# Designing an antibody Fv against a DUF503 protein

The target is a DUF503 domain-containing protein from Myxococcota.

Target sequence: MIQRFCFVKLRDDEVATRGELAELLHAQLTSAGADAVIGLPADDSAARWDLSIVITAASLEAWNALAMLPAMTGVFDELAARSEVVKAWTFDAIR

Starting Fv, numbered sequentially along each chain: VH: QVQLQQSGAELVKPGASVKLSCKASGYTSPNFYIYWVKQRPGQGLEWIGEIKMSKGTTNFNEKFKSKATLTVDKSSSTAYMQLSSLTSEDSAVYYCTRFGSRAYWGQGTLVTVSA VL: DIQMTQSPASLSVSVGETVTITCRASENIDEYLAWYQQKQGKSPQLLVYAADQLGDGVPSRFSGSGSGTQYSLKINSLQSEDFGSYYCQHYRGKTLTFGGGTKLEIK

Structure prediction before any mutation:
């Protein structure tokens, strides 16, 4: 089981509407075939970030195939254009 | 698939103005910024300013606030930069670019200011 | 205004060597830093953003690191297509500043 973690700092003028963006991202990722969970900061421990995205895939091969889809690259390209920072890492879930 | 196509080279006289264009294509939403960058021959890169395609809001390098005007035509997905009161110091290649994990750069527009 | 000091200004190296280019910011830029490559007569292209995030399609021999005021671009096992100019750029706050550039030449 693969988990792809993404953390996003939006540009200042995008922050006020981040809730709407989170709903849009969830719809777009789901439409592209991704199993995604979108988060907003719950407390000050997440204060650097405006959004979190966790995508689950059955294997690294499945994740790589999904990530290469035009719908997926389009979603992340548009997200990057509205963001100051997007950081992402891929983990193999143990438990 | 995202492309930034810039207008052609300009040869202009000192004191004139010039308007450069940057047409964006291959994207699904206008919620992004176009940055403008200056590069004089044999020199490094200087940021001029930015414009949000959807809203036309701008932010400038203070050095260029009186030199450059940025606008957008939403219907044609084209950003514009007007350079005023041209001098030889304005002779350069001017790039438009879209920042992000896949930064896209236009091909550049050469502006030559000559008497 | 945040000043960017990039070093070295030029570097002569052979294919297969490892190269490190550095940028120092005059104040903390919180990893809001990008690296670009520009080949002669071409537009710049993104290598790294957010200090350590590799741009799409960029070879894994490139890597970025750093925090605070000190940042580095590393090129492992240099290839012939890697020669050209390299620029760092901060984008913290309302301003953006490029470093002075590093010209990477074949030895």
């Amino acid at each position: 089981m693969i988990q792809r973690f993404c953390f996003v700092k939006l540009r200042d003028d995008e922050v006020a509407t981040r809730g709407e963006l989170a709903e849009l991202l969830h719809a777009q990722l789901t439409s592209a075939g991704a199993d995604a969970v979108i988060g907003l900061p719950a407390d000050d421990s997440a204060a650097r970030w405006d959004l979190s995205i966790v995508i689950t895939a059955a294997s690294l091969e499945a994740w790589n195939a999904l990530a290469m889809l035009p719908a997926m690259t389009g979603v992340f390209d548009e997200l990057a254009a509205r963001s100051e920072v997007v950081k992402a890492w891929t983990f193999d879930a143990i438990r | 698939q995202v492309q930034l196509q810039q207008s052609g080279a300009e040869l202009v006289k000192p004191g004139a103005s010039v308007k450069l264009s940057c047409k964006a294509s291959g994207y699904t939403s206008p919620n992004f910024y176009i940055y403008w960058v200056k590069q004089r021959p044999g020199q490094g890169l200087e940021w001029i300013g930015e414009i949000k395609m959807s809203k036309g809001t701008t932010n400038f390098n203070e050095k260029f606030k009186s030199k450059a005007t940025l606008t957008v035509d939403k219907s044609s997905s084209t950003a514009y930069m007007q350079l005023s009161s041209l001098t030889s110091e304005d002779s350069a290649v001017y790039y438009c670019t879209r920042f992000g994990s896949r930064a896209y750069w236009g091909q550049g527009t050469l502006v030559t200011v000559s008497a | 205004d945040i000043q960017m000091t990039q070093s070295p200004a030029s570097l002569s190296v052979s294919v297969g060597e490892t190269v490190t280019i550095t940028c120092r910011a005059s104040e903390n830029i919180d990893e809001y830093l990008a690296w670009y490559q520009q080949k002669q007569g071409k537009s710049p292209q993104l290598l790294v953003y957010a200090a350590d995030q590799l741009g799409d399609g960029v070879p894994s021999r490139f890597s970025g690191s750093g925090s605070g005021t000190q940042y580095s671009l590393k090129i492992n096992s240099l290839q012939s297509e890697d020669f050209g100019s390299y620029y760092c750029q901060h984008y913290r706050g309302k301003t953006l500043t490029f470093g002075g550039g590093t010209k990477l030449e074949i030895k």

All structures and binding effects here are model predictions, so experiments might show otherwise.

## CDR-L1 and CDR-H1

Benchmarked against the starting design, the mutant changing VL Asp30 to Tyr ranks lower for predicted binding. Asp30 makes a backbone hydrogen bond with target Arg48. With tyrosine there, the complex cannot be modelled reliably, so its contacts are unknown, although losing a negative charge beside an arginine is a plausible cost. The starting sequence remains the working design.

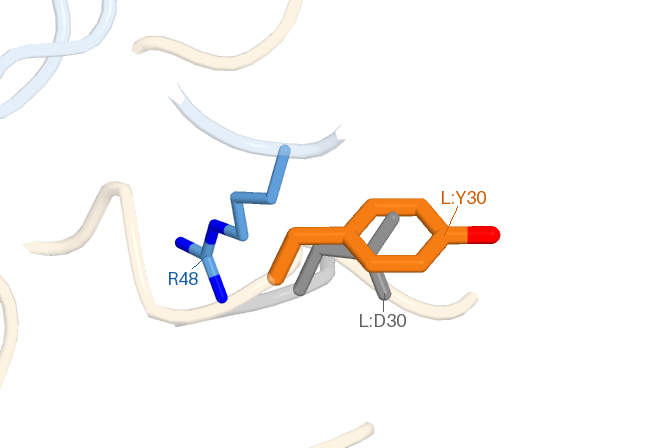
VL Asp30 to Tyr is overlaid on the earlier pose near target Arg48, with the old side chain gray, the new one orange and the target blue. Throughout, dashed lines are the polar contacts of just the one model drawn; the discussion ignores those that don't recur across predictions.

Changing VH Ser29 to Glu gives a mutant predicted to engage the target less strongly than the working design. Ser29 only grazes target Glu78, and the mutant's placement is uncertain. Repulsion between the two glutamates is a reasonable guess, and serine stays.

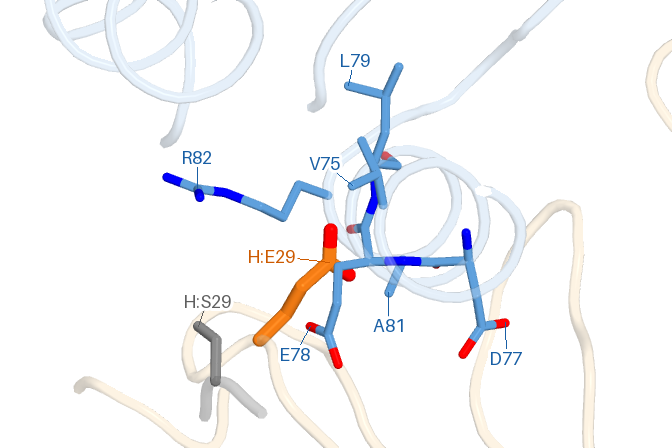
VH Ser29 to Glu is overlaid on the earlier pose near target Asp77, Glu78 and Arg82.

## CDR-L3 and the VL framework

All told, the VL Thr95 to Pro mutant is modelled to bind more strongly. Neither residue keeps a stable contact with the target, and the only new feature, VL Lys94 approaching the similarly charged target Arg11, does not explain a gain. Proline restricts the backbone and may favor a useful loop shape. Pro95 joins the working design.

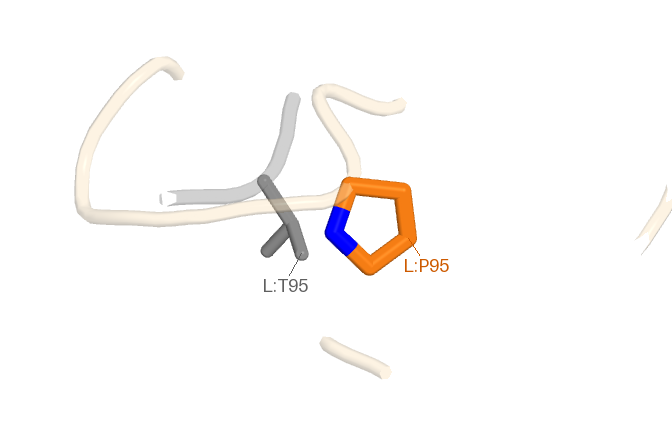
VL Thr95 to Pro is shown with no target residue near enough to draw.

Mutating VL Tyr49 to His is expected to improve binding greatly. The tyrosine hydrogen-bonds to the backbone of target Val86, whereas the smaller histidine only brushes that residue in this model. Elsewhere, VH Arg98 gives up its salt bridge and backbone hydrogen bond to target Asp77. In exchange, VH Val2 settles against Asp77, and VH Tyr27 against both Asp77 and Glu78, in a target helix.

The smaller ring may let the whole Fv seat differently, so that a VL mutation improves VH packing. His49 is carried forward.

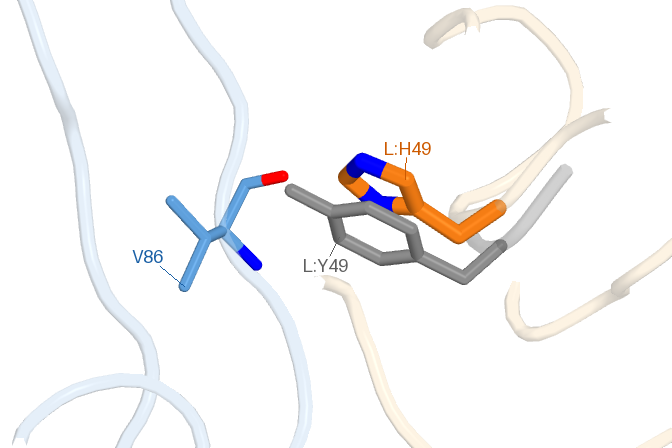
VL Tyr49 to His is shown beside target Val86.

## CDR-L1 beside target Arg48

From what the model says, VL Asp30 to Asn likely diminishes binding sharply. In the working design Asp30 now makes only glancing contact with target Arg48, as does the asparagine. VH Val2 and Tyr27, however, lose their packing against target Asp77 and Glu78. Because asparagine is nearly the same shape as aspartate but neutral, the result points to charge.

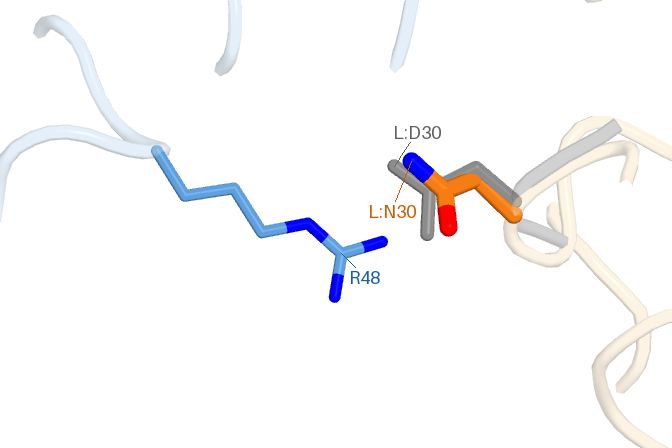
VL Asp30 to Asn is shown beside target Arg48.

As for VL Asp30 to Ser, the Fv ends up binding far worse in the prediction. Serine also just skims target Arg48. VL Tyr32 gains a contact with target Lys9, but the same VH packing against Asp77 and Glu78 disappears. A small polar side chain does not seem to replace the carboxylate.

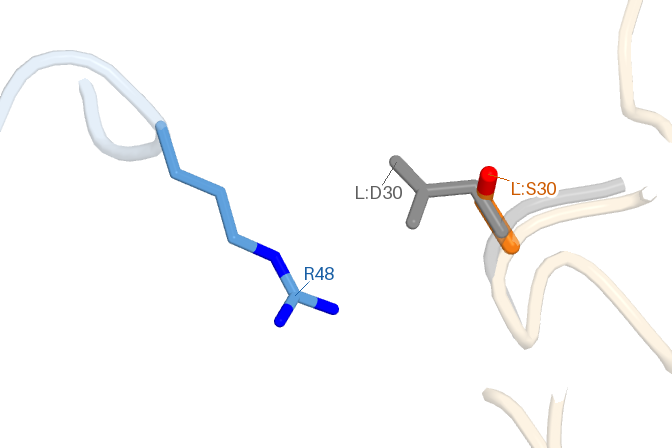
VL Asp30 to Ser is shown beside target Arg48.

Against the working design, the VL Asp30 to Phe mutant ranks far lower for predicted binding. It yields no trustworthy structure to compare with aspartate's light touch on target Arg48. Tyrosine, asparagine, serine and phenylalanine differ widely, yet all remove a negative charge. This suggests an electrostatic attraction that works without close contact, and Asp30 stays.

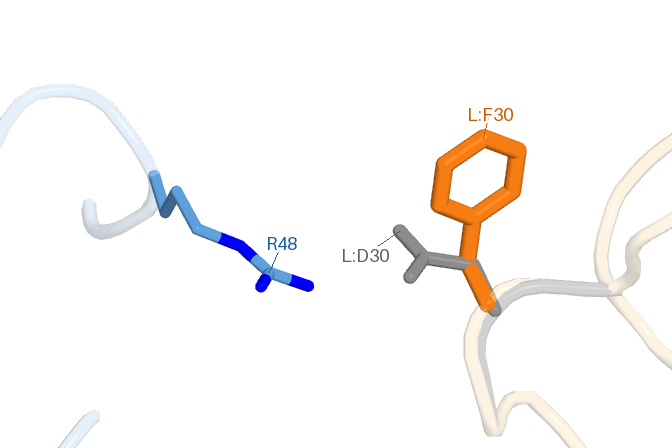
VL Asp30 to Phe is overlaid on the earlier pose near target Arg48.

## VL along the target strand

With VL Tyr91 changed to Trp, the Fv is computed to engage the target more strongly than the working design does. Tyr91 at this stage hardly reaches target Glu84, while tryptophan hydrogen-bonds to its backbone. The larger indole may place its NH where the strand can accept a bond. Trp91 is kept, alongside VL His49 and Pro95.

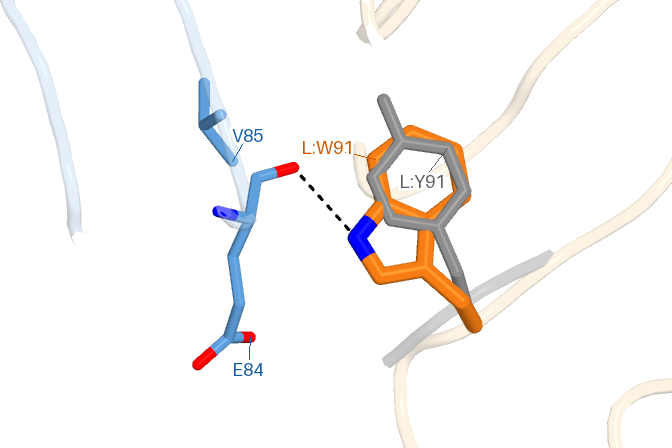
VL Tyr91 to Trp is shown with target Glu84 and Val85.

Overall, the VL Glu31 to Asp mutant is predicted to bind much the same. Both acids form a salt bridge with target Lys87, whose long, flexible side chain can probably accommodate a partner one methylene shorter. The working design retains Glu31.

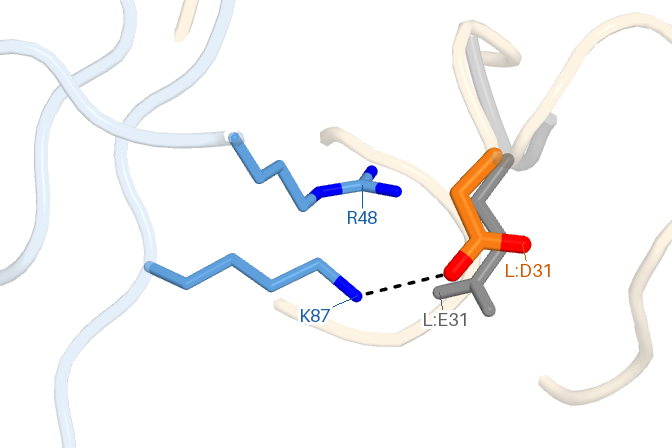
VL Glu31 to Asp is shown with target Arg48 and Lys87.

## Across the target helix and strand

VH Tyr104 to Leu is expected to weaken binding. The tyrosine lies against target Asp77 and hydrogen-bonds to it, but leucine, which has no hydroxyl, makes no lasting contact. VH Val2 and Tyr27 also come away from target Asp77 and Glu78.

New contacts form between VH Ser29 and target Glu78, VH Tyr33 and target Asp13, and VH Arg98 and target Asp77. Although these include a hydrogen bond and a salt bridge, they apparently do not compensate, and Tyr104 stays.

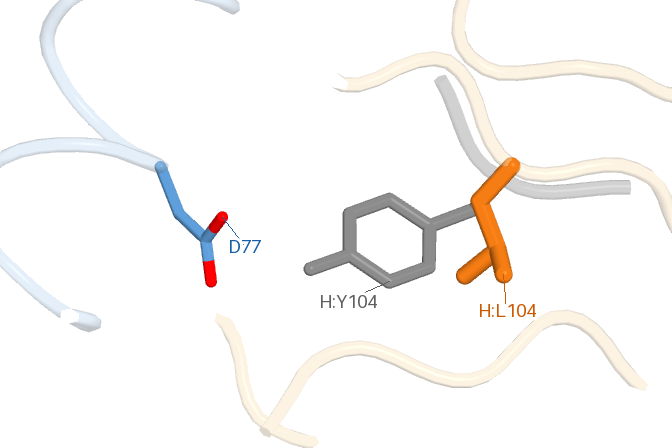
VH Tyr104 to Leu is shown beside target Asp77.

According to the model, VL Tyr32 to Asn likely reduces binding. The aromatic ring rests on target Glu84 and Val85, whereas asparagine scarcely meets Val85. VH Tyr27 also loses its contact with target Ala81. A short amide probably covers too little of the strand, so the tyrosine is retained.

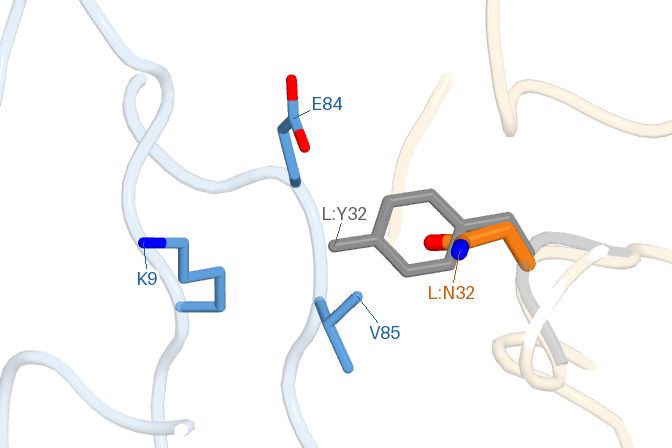
VL Tyr32 to Asn is shown with target Lys9, Glu84 and Val85.

As for VH Thr28 to Lys, the modelled Fv ends up binding about as well as before. Threonine makes both a backbone and a side-chain hydrogen bond with target Glu78, and lysine keeps only the backbone one. The side-chain bond may be worth little, or a positive charge near the acid may offset its loss. Thr28 remains in the working design.

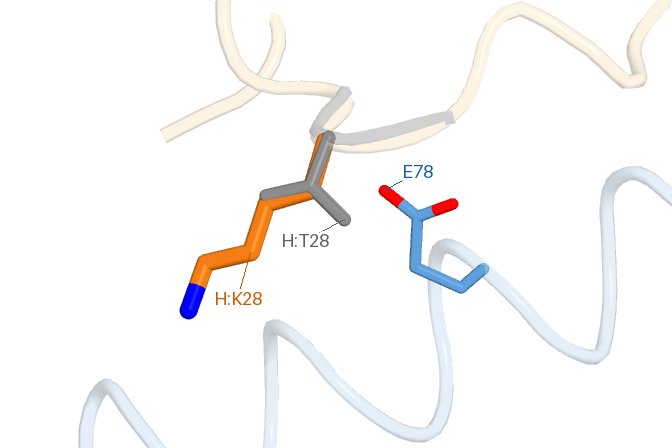
VH Thr28 to Lys is shown beside target Glu78.

Compared with the working design, the VH Ser101 to Leu mutant ranks lower for computed binding. Both side chains sit against target Val86, so the local contact does not explain the difference. Elsewhere the pattern repeats that of VH Leu104: VH Ser29, Tyr33 and Arg98 gain contacts while VH Val2 and Tyr27 leave target Asp77 and Glu78. Leucine suits a valine chemically, but its bulk may shift the Fv. Serine is kept.

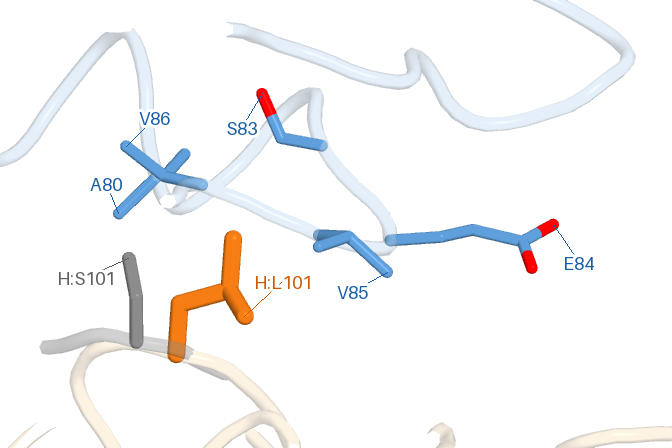
VH Ser101 to Leu is shown with target Ala80 and Ser83 through Val86.

The VH Asn31 to Trp mutant is predicted to engage the target less strongly than the working design. Either residue leans on target Arg82. VH Ser29 gains a hydrogen bond to target Glu78, while VH Tyr27 loses touch with target Ala81. Tryptophan can stack well with arginine, but here it finds no additional partner and may disturb the neighboring loop. Asn31 stays.

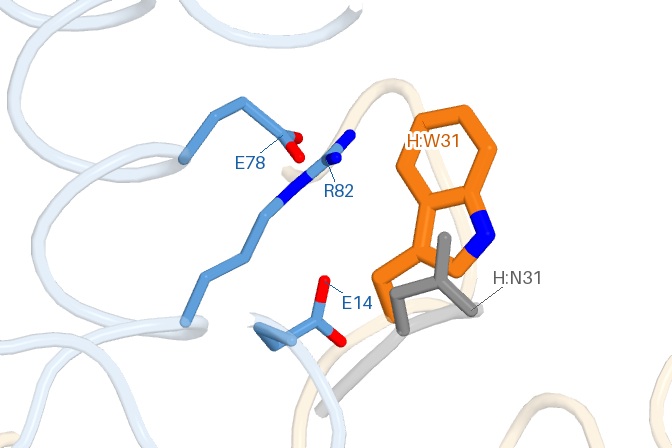
VH Asn31 to Trp is shown with target Glu14, Glu78 and Arg82.

All told, the VL Trp91 to Lys mutant binds more weakly in the model. Lysine trades the hydrogen bond to the backbone of target Glu84 for a salt bridge with its side chain, but also brings a positive charge close to target Arg11. VH Arg98 gains a hydrogen bond to the backbone of target Asp77, and the packing of VH Val2 and Tyr27 against Asp77 and Glu78 is lost. Repulsion and lost packing plausibly outweigh the new bonds, so Trp91 is retained.

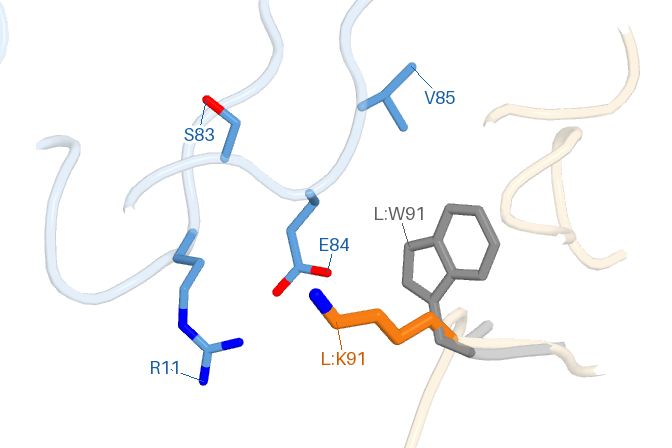
VL Trp91 to Lys is shown with target Arg11, Ser83, Glu84 and Val85.

## The whole interface

The best design carries VL Tyr49 to His, Tyr91 to Trp and Thr95 to Pro, with VH unchanged. It is predicted to bind far better than the start, and its interface is modelled with confidence.

Final sequence: VH: QVQLQQSGAELVKPGASVKLSCKASGYTSPNFYIYWVKQRPGQGLEWIGEIKMSKGTTNFNEKFKSKATLTVDKSSSTAYMQLSSLTSEDSAVYYCTRFGSRAYWGQGTLVTVSA VL: DIQMTQSPASLSVSVGETVTITCRASENIDEYLAWYQQKQGKSPQLLVHAADQLGDGVPSRFSGSGSGTQYSLKINSLQSEDFGSYYCQHWRGKPLTFGGGTKLEIK

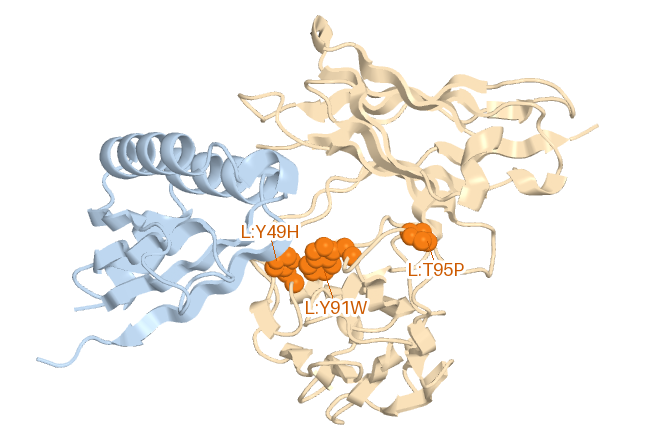
The final complex shows the target in pale blue and the Fv in pale orange, with side chains that differ from the start as orange spheres.

Along the target strand from Glu84 to Ala88, the predictions favor ring-shaped side chains and hydrogen bonds to the target's backbone. VL Trp91 bonds to Glu84, VL Tyr32 covers Glu84 and Val85, and VL Gln53 bonds to Ala88. In the final model, VL His49 both lies against Val86 and bonds to its backbone, with the small VH Ser101 also touching that valine. Acids are favored nearby: VL Glu31, for which aspartate serves about equally, and VL Asp52 pair with target Lys87, while VL Asp30 outperforms every neutral replacement tried.

On the target helix, the predictions favor VH Val2 and Tyr27 packed around Asp77, with Tyr27 extending over Glu78 and Ala81. VH Tyr104 and Arg102 hold Asp77 through a hydrogen bond and a salt bridge, and VH position 28 accepts threonine or lysine beside Glu78. At another patch, VH Tyr33 contacts target Arg11 and Asp13, and VH Lys52 pairs with target Asp13 and Glu14, although no mutant tests either position.

The predictions disfavor removing the charge at VL 30, replacing the tyrosines at VL 32 and VH 104 with smaller residues, and adding bulk at VH 31 or VH 101. They also argue against an acid at VH 29, near target Glu78, and a base at VL 91, near target Arg11. Several mutants with weaker predicted binding gain a salt bridge while losing VH packing on the helix, so a mutation is best judged across the whole interface.